Interviewer: The target is a glutathione S-transferase family protein from an unclassified Mesorhizobium.

Target sequence: EADAIACRLSRDAHSDFWRTGEDEPEMIRWLSWGKEHFAFACDMVHFERGTKQRYGIGPIDQKRVEEGLNQFHTAAAILDAVLAERQWLVGNSVSYADFRMATFLPFNEAARLPLDDYSSVSRWYRRLEDIGAWRDPFKGMDAPELPPVPQTAVADQR

Starting binder: MSEKERAKEKLREEKEKTRAFLDDMEARYQKLQKIVDELEAAINDIPNSSDSREERAKLLIIVARVEFFLYQSRRDIRILKDQLVKLDD

Structure prediction before any mutation:
């Protein structure tokens, strides 16, 4: 599981990527909150607009998109308020908590979550995208690519 | 061609498309798992010194990003398998 692997590898590598000590409870709270709220909402919208279209699983369920967008706005407002006061979720540098919160944001070209409505969240994610290991994790590797979203699936979003 | 035969052919085509996506996803899952195994080994080989901190951070970030993609791939495989069962009914 991703959290357990990150924890083990970070500890074995003597890294603060996975926060320890006084910061660990705050990190665990962000991991739990993000999975239940922000990342969950991102994934709900991405599933309909991205995943289903890439694999031809069926039409976009607009009720589910609307529900996901409503949950996104609730969670993003909370996240935006927190990030207005800090650069990173835990401590003074990037940690696993930031990357875990951003789990589904690399797919936003397809999902079209309105991240730009939240200036602090947008600024925070641009900061993550400046990290080459996050933006292009497969650089120099023979890794598979996701099927594209077909143009016809994007054509009518009115 | 009759309406019944036309419907049967469309169903066959949909099954073949779903199987092709499932095969592609399973192949991609195996490639990603191999990549993760290689990255974990690479992290374990880096000396634990302050000089290596940036290199370790890069690999930890890459592993996290690939593990998130592996999670999504497993879910997509489950969805495609369920769709194939539905099309057989």
């Amino acid at each position: 599981e991703a959290d357990a692997i990150a924890c083990r590898l970070s500890r074995d590598a003597h890294s603060d990527f996975w926060r320890t000590g006084e910061d660990e409870p705050e990190m665990i709270r962000w991991l739990s909150w993000g999975k239940e709220h922000f990342a969950f909402a991102c994934d709900m919208v991405h599933f309909e607009r991205g995943t289903k279209q890439r694999y031809g699983i069926g039409p976009i369920d607009q009720k589910r998109v609307e529900e996901g967008l409503n949950q996104f706005h609730t969670a993003a407002a909370i996240l935006d308020a927190v990030l207005a006061e800090r650069q990173w979720l835990v401590g003074n540098s990037v940690s696993y908590a930031d990357f875990r919160m951003a789990t589904f944001l690399p797919f936003n070209e397809a999902a079209r979550l309105p991240l730009d409505d939240y200036s602090s969240v947008s600024r925070w994610y641009r900061r993550l995208e400046d990290i080459g290991a996050w933006r292009d994790p497969f650089k120099g590797m023979d890794a598979p690519e996701l099927p594209p979203v077909p143009q016809t699936a994007v054509a009518d979003q009115r | 061609m009759s309406e019944k035969e036309r419907a049967k052919e469309k169903l066959r085509e949909e099954k073949e498309k779903t199987r092709a996506f499932l095969d592609d996803m399973e192949a991609r899952y195996q490639k990603l798992q191999k990549i993760v195994d290689e990255l974990e080994a690479a992290i374990n080989d880096i000396p634990n010194s302050s000089d290596s901190r940036e290199e370790r951070a890069k690999l930890l970030i890459i592993v996290a990003r690939v593990e998130f993609f592996l999670y999504q791939s497993r879910r997509d495989i489950r969805i495609l398998k369920d769709q194939l069962v539905k099309l057989d009914d």

Designer: All structures and outcomes here are computed predictions, not measurements.

Interviewer: The first variant changes binder R to Q at position 28, I to A at position 61 and L to K at position 80. The old residues touch target P144/E145, F17/F99/A133/W134 and Y55, respectively. Is it stickier?

Designer: No, far less sticky, the prediction says. Q28 loses the hydrogen bond to target E145, and A61 keeps only F99, probably leaving a hydrophobic pocket underfilled.

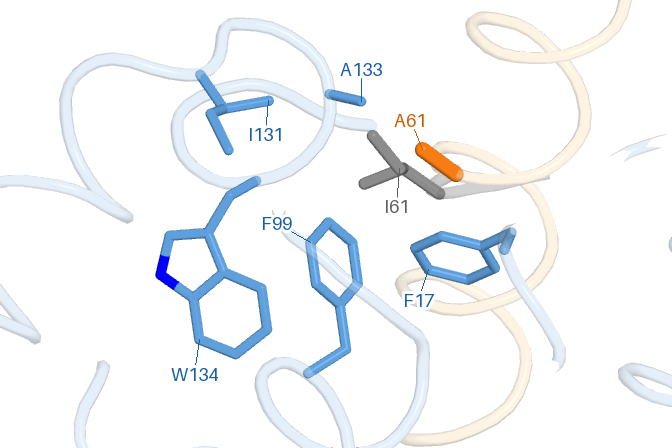
I to A at position 61 beside target F17, F99 and W134, with old side chains gray, new ones orange and target residues blue. Throughout, dashed lines are the polar contacts of just the one model drawn; the text counts only contacts that most of the models share.

Interviewer: Take L to E at position 39, R to Q at position 65 and F to W at position 68. L39 grazes target M141; on helix 2, R65 meets target P106/W134/P137 and F68 nestles among Y96/F99/W134. Tightened or loosened?

Designer: Greatly loosened, by the look of it. No reliable complex emerges, so contacts can't explain why.

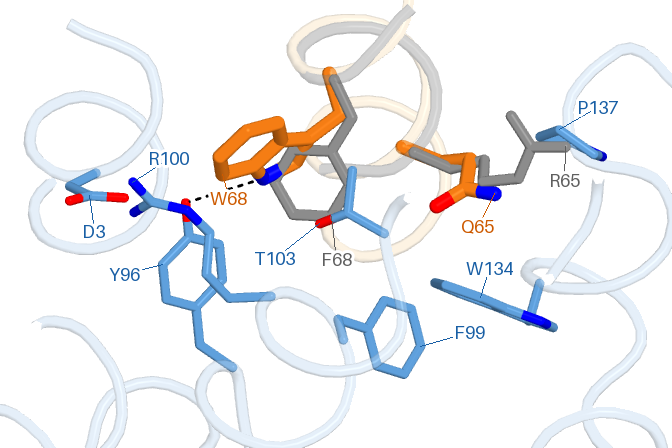
F to W at position 68 and R to Q at position 65, near target F99 and W134.

Interviewer: Is binding preserved with F to N at position 21, R to N at position 65 and Q to Y at position 83? F21 touches target Y55, R65 target W134, and Q83 target I57.

Designer: No, predicted binding drops sharply. Both asparagines hydrogen-bond to target backbone, but N65 misses P106 and binder I61 loses W134. The new bonds may not repay the lost packing.

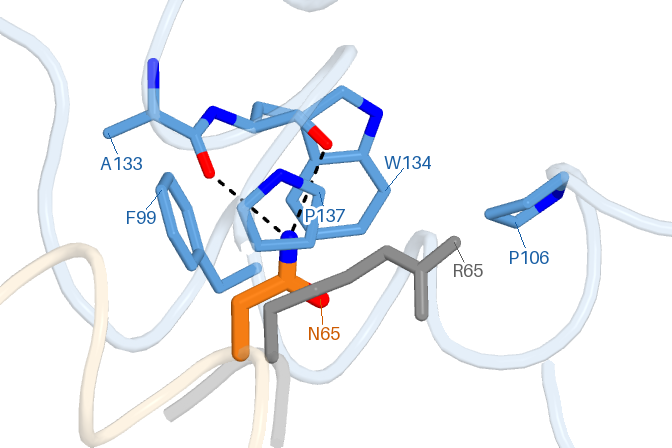
R to N at position 65, near target A133, W134 and P137.

Interviewer: Do I to Q at position 35, R to A at position 56 and I to Q at position 62 make it stickier? Those residues contact target M141/A143, A13 and A133/P137, respectively.

Designer: No, about equally sticky in the model. A56 loses its hydrogen bond, while both glutamines bond to backbone in the target's P137–D142 loop, perhaps compensating.

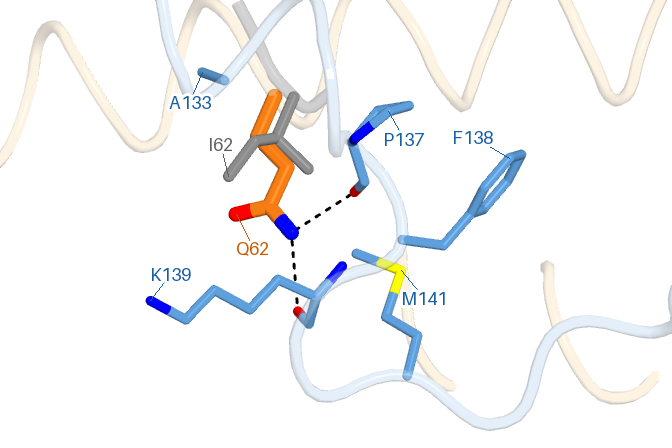
I to Q at position 62, near target P137, K139 and M141.

Interviewer: On helix 2, take R to V at position 56, I to V at position 62, R to N at position 65 and L to H at position 80. The originals meet target A13, P137, W134 and Y55. Tightened or loosened?

Designer: Much loosened, computationally. The binder finds no dependable placement, leaving the cause open.

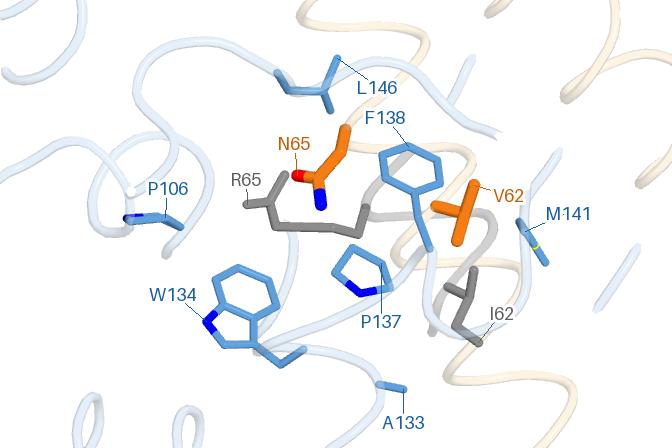
R to N at position 65 and I to V at position 62, near target W134 and P137.

Interviewer: Is binding preserved with F to L at position 21, R to E at position 28 and Q to L at position 72? The template residues touch target Y55, P144/E145 and F107.

Designer: No, it's predicted to fall steeply. L72 adds target H46 and F104, but binder I61 and F68 both lose W134. E28 also loses the bond to target E145, whose like charge may repel it.

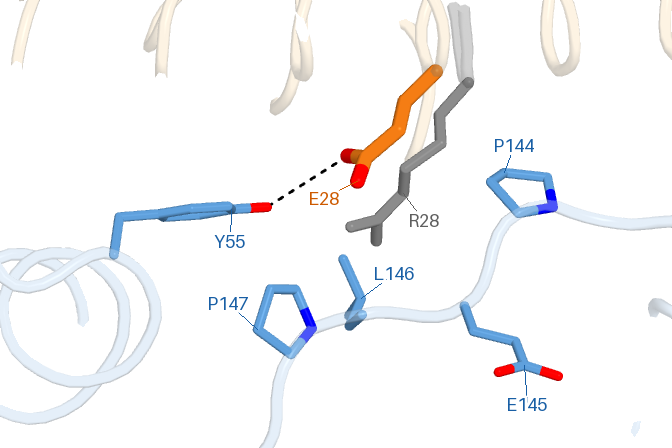
R to E at position 28, near target P144 and E145.

Interviewer: Is it stickier with F to L at position 21, K to R at position 31, R to L at position 65 and Q to E at position 83? The originals contact target Y55, P144, W134 and I57.

Designer: No, far less sticky by prediction, with no trustworthy structure. Removing the charge at position 65 is one suspect.

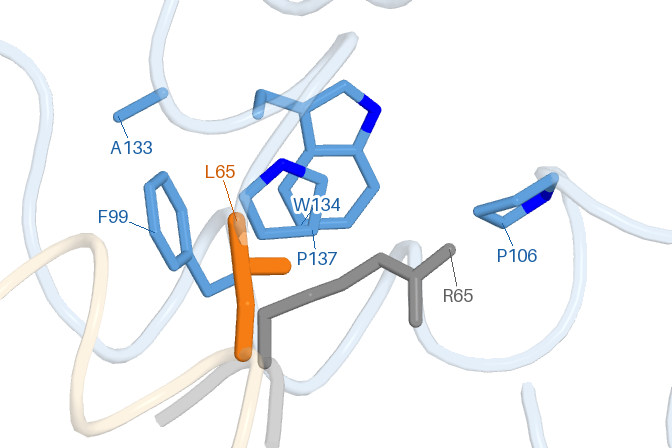
R to L at position 65, near target P106, W134 and P137.

Interviewer: Consider N to Y at position 48, L to F at position 60 and L to Y at position 80. Loop residue N48 touches target H14, L60 lies against target L9/S10/F17, and L80 meets target Y55. Tighter or looser?

Designer: Much looser, by the look of it. The rings might crowd the interface, but there's no credible complex to check.

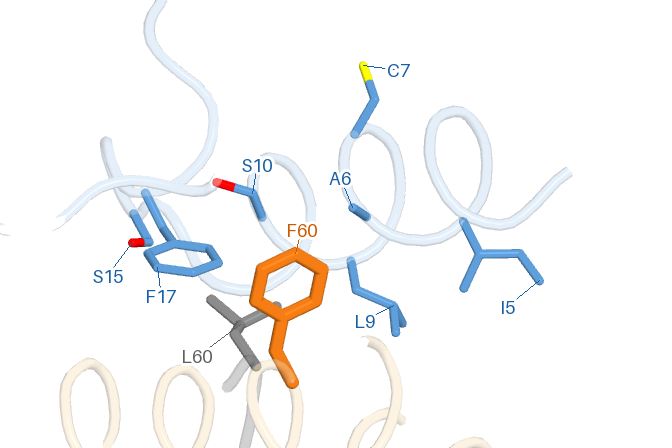
L to F at position 60, near target L9, S10 and F17.

Interviewer: Does binding survive A to V at position 64, D to N at position 76 and Q to L at position 83? These helix 2 residues touch target Y96, Y55 and I57.

Designer: Yes, it's essentially preserved in the model. V64 also reaches target F17, suggesting room for a small branched side chain, while N76 and L83 make only glancing contacts.

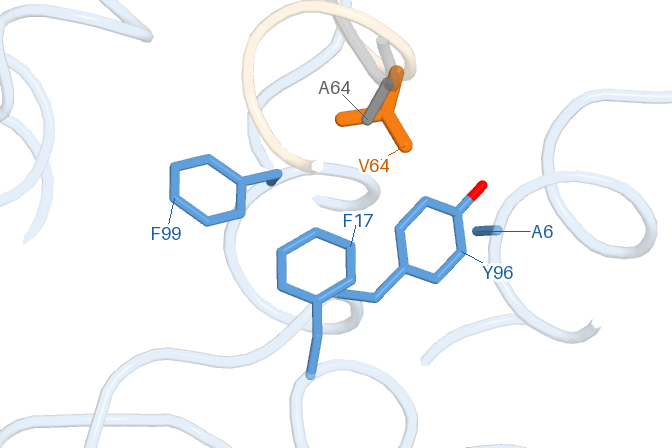
A to V at position 64, near target F17 and Y96.

Interviewer: Take I to V at position 35, N to H at position 48, F to I at position 68 and Q to G at position 72. The originals meet target M141, H14, the Y96/F99/W134 pocket and F107. Stickier?

Designer: No, predicted to be far less sticky. H48 gains hydrogen bonds, but I68 loses target Y96 and W134, and G72 holds nothing steadily. Isoleucine probably can't match the ring's reach, and glycine may destabilize the helix.

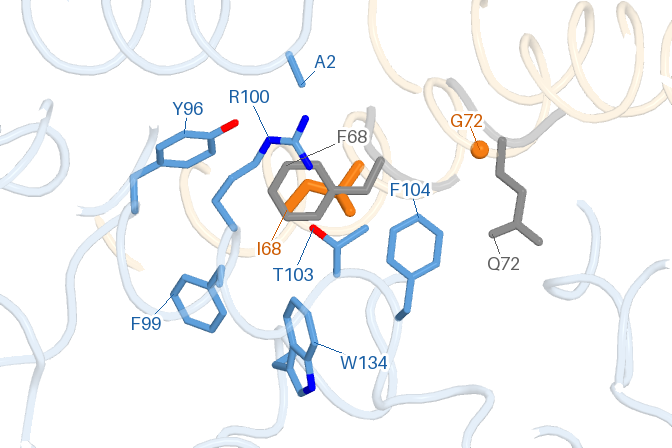
F to I at position 68 and Q to G at position 72, near target F99, F104 and W134.

Interviewer: What about R to F at position 56, I to R at position 61 and F to T at position 69? R56 bonds to target A13, I61 sits against target F17/F99/W134, and F69 touches target F107/L146.

Designer: Predicted binding loosens greatly. The binder shifts, and none of the new residues keeps steady contact. Arginine's charge probably suits that aromatic pocket poorly.

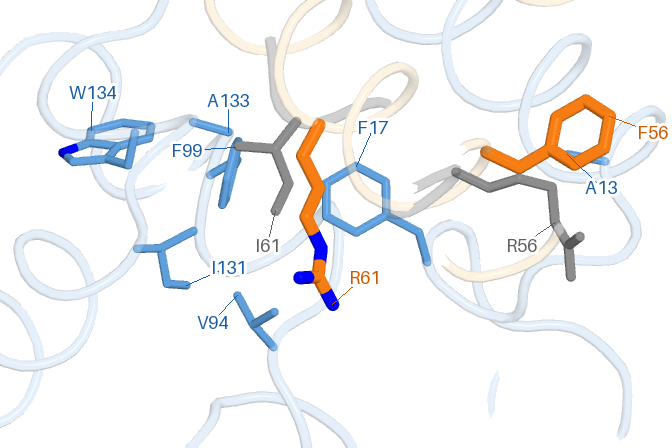
I to R at position 61 and R to F at position 56, near target A13, F17 and F99.

Interviewer: Is binding preserved with F to H at position 21, K to E at position 31, I to L at position 43 and R to K at position 65? The originals touch target Y55, P144, L9/A13 (lightly) and P106/W134/P137.

Designer: Preserved and improved, the model says, so this becomes the template. L43 settles against target L9 and A13, K65 hydrogen-bonds to W134's backbone, and H21 keeps Y55. Snugger packing and that bond may help, though no mutation is isolated.

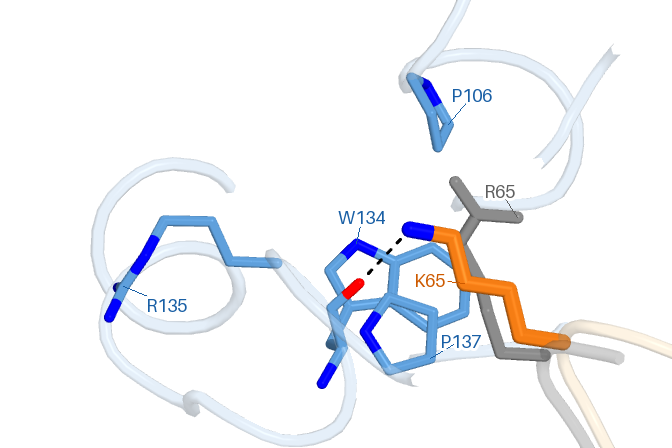
R to K at position 65, near target W134 and P137.

Interviewer: On helix 1, do R to Y at position 28, E to D at position 31 and L to Y at position 32 make it stickier? The originals line the target's P144–L146 loop, with L32 also touching F138.

Designer: No, predicted stickiness is about equal, so the template stays. All touch target P144. Y32 bonds to its backbone while Y28 gives up the E145 bond, plausibly an even trade.

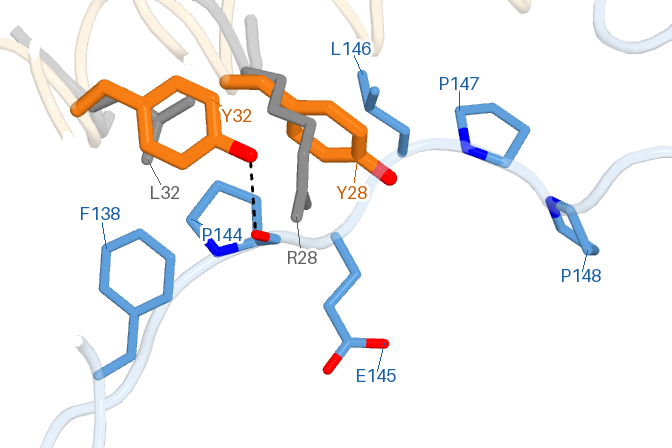
L to Y at position 32 and R to Y at position 28, near target F138 and P144.

Interviewer: Take R to Q at position 28, E to H at position 40, V to A at position 63 and F to Y at position 68. The originals engage target E145, R8, L9 and the aromatic pocket. Tightened or loosened?

Designer: Loosened, by the look of it. H40 loses the salt bridge to target R8, and A63 only brushes L9. Y68 bonds to target R100 but leaves Y96, F99 and W134, perhaps because its hydroxyl resists burial.

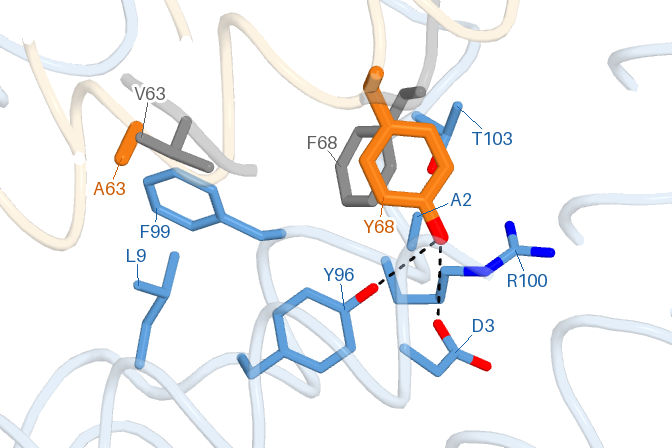
F to Y at position 68 and V to A at position 63, near target L9, F99 and R100.

Interviewer: Is binding preserved with L to V at position 43, R to W at position 56 and K to H at position 65? L43 touches target L9/A13, while R56 and K65 bond to target A13 and W134.

Designer: No, it's heavily reduced in the prediction. Without a convincing complex, the reason is unclear.

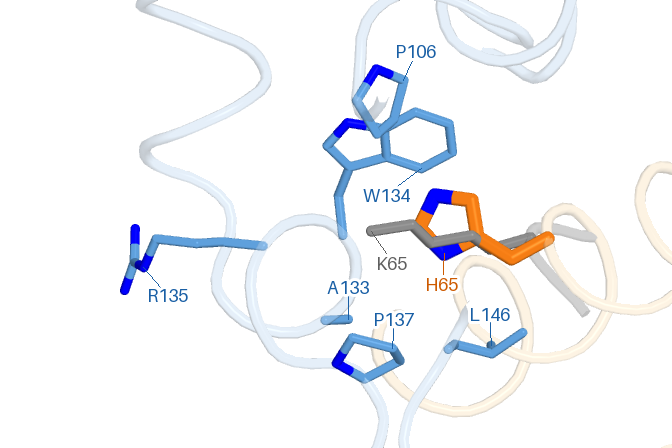
K to H at position 65 near target W134 and P137, overlaid on the template's pose.

Interviewer: Is it stickier with I to L at position 61, K to R at position 65 and F to R at position 68? All three originals touch target W134.

Designer: No, far less sticky as modelled, and the binder shifts. L61 keeps only target F17, and R68 sits beside the like-charged target R100. These seem likelier causes than R65, which the starting design tolerates.

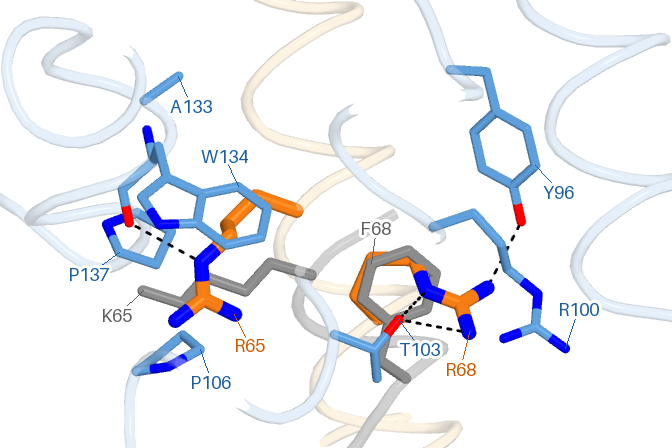
F to R at position 68 and K to R at position 65, near target R100 and W134.

Interviewer: Consider N to K at position 48, Y to E at position 71 and Q to Y at position 83. N48 bonds to target H14, Y71 has no steady partner, and Q83 skims target G56/I57. Tightened or loosened?

Designer: Tightened, by the look of it, making this the template. K48 rests against target A13/H14, Y83 against I57, and E71 forms a salt bridge with R100. That charge pairing plausibly helps, though the credit can't be separated.

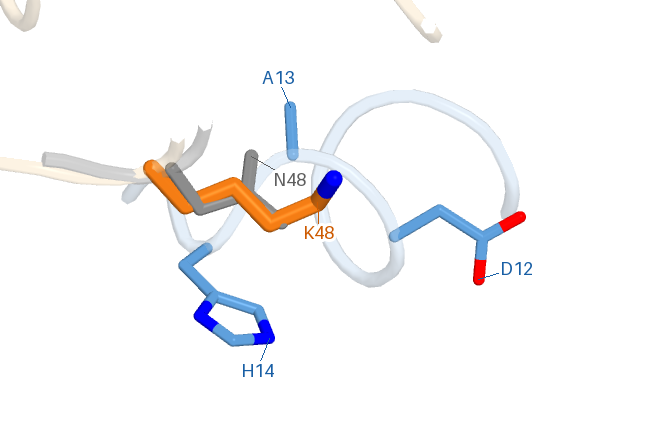
N to K at position 48, near target A13 and H14.

Interviewer: Which design is best overall?

Designer: That template, with H21, E31, L43, K48, K65, E71 and Y83, is predicted to bind best: MSEKERAKEKLREEKEKTRAHLDDMEARYQELQKIVDELEAALNDIPKSSDSREERAKLLIIVAKVEFFLEQSRRDIRILKDYLVKLDD

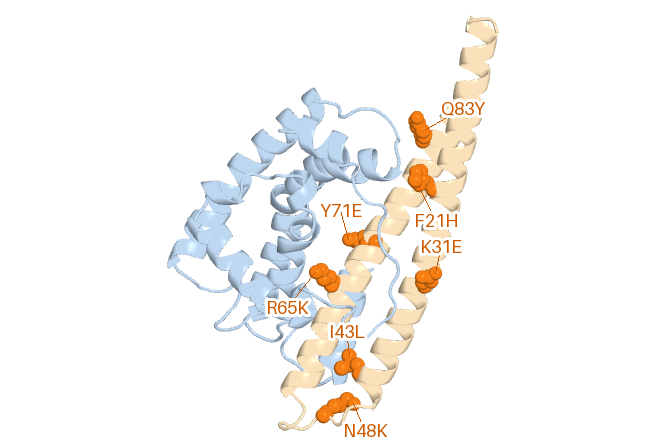
The final complex, target pale blue and binder pale orange, with changed side chains as orange spheres.

Interviewer: What does this target want from a binder?

Designer: The predictions favor a hydrophobic core on binder helix 2: I61 and F68 against the target's F17/Y96/F99/W134 patch, supported by L60 and F69. Binder position 65 suits a long, positive side chain, lysine or arginine, beside target W134. Around that core, they favor binder L43 against target L9, L80 against target Y55, and binder E40, E71 and R75 paired with target R8, R100 and D43.

Avoid shrinking, reshaping or charging binder positions 61 and 68, or placing a positive charge beside target R100. Binder positions 32, 35, 62, 64 and 83 look more forgiving. Because mutations come in groups, each preference remains an inference.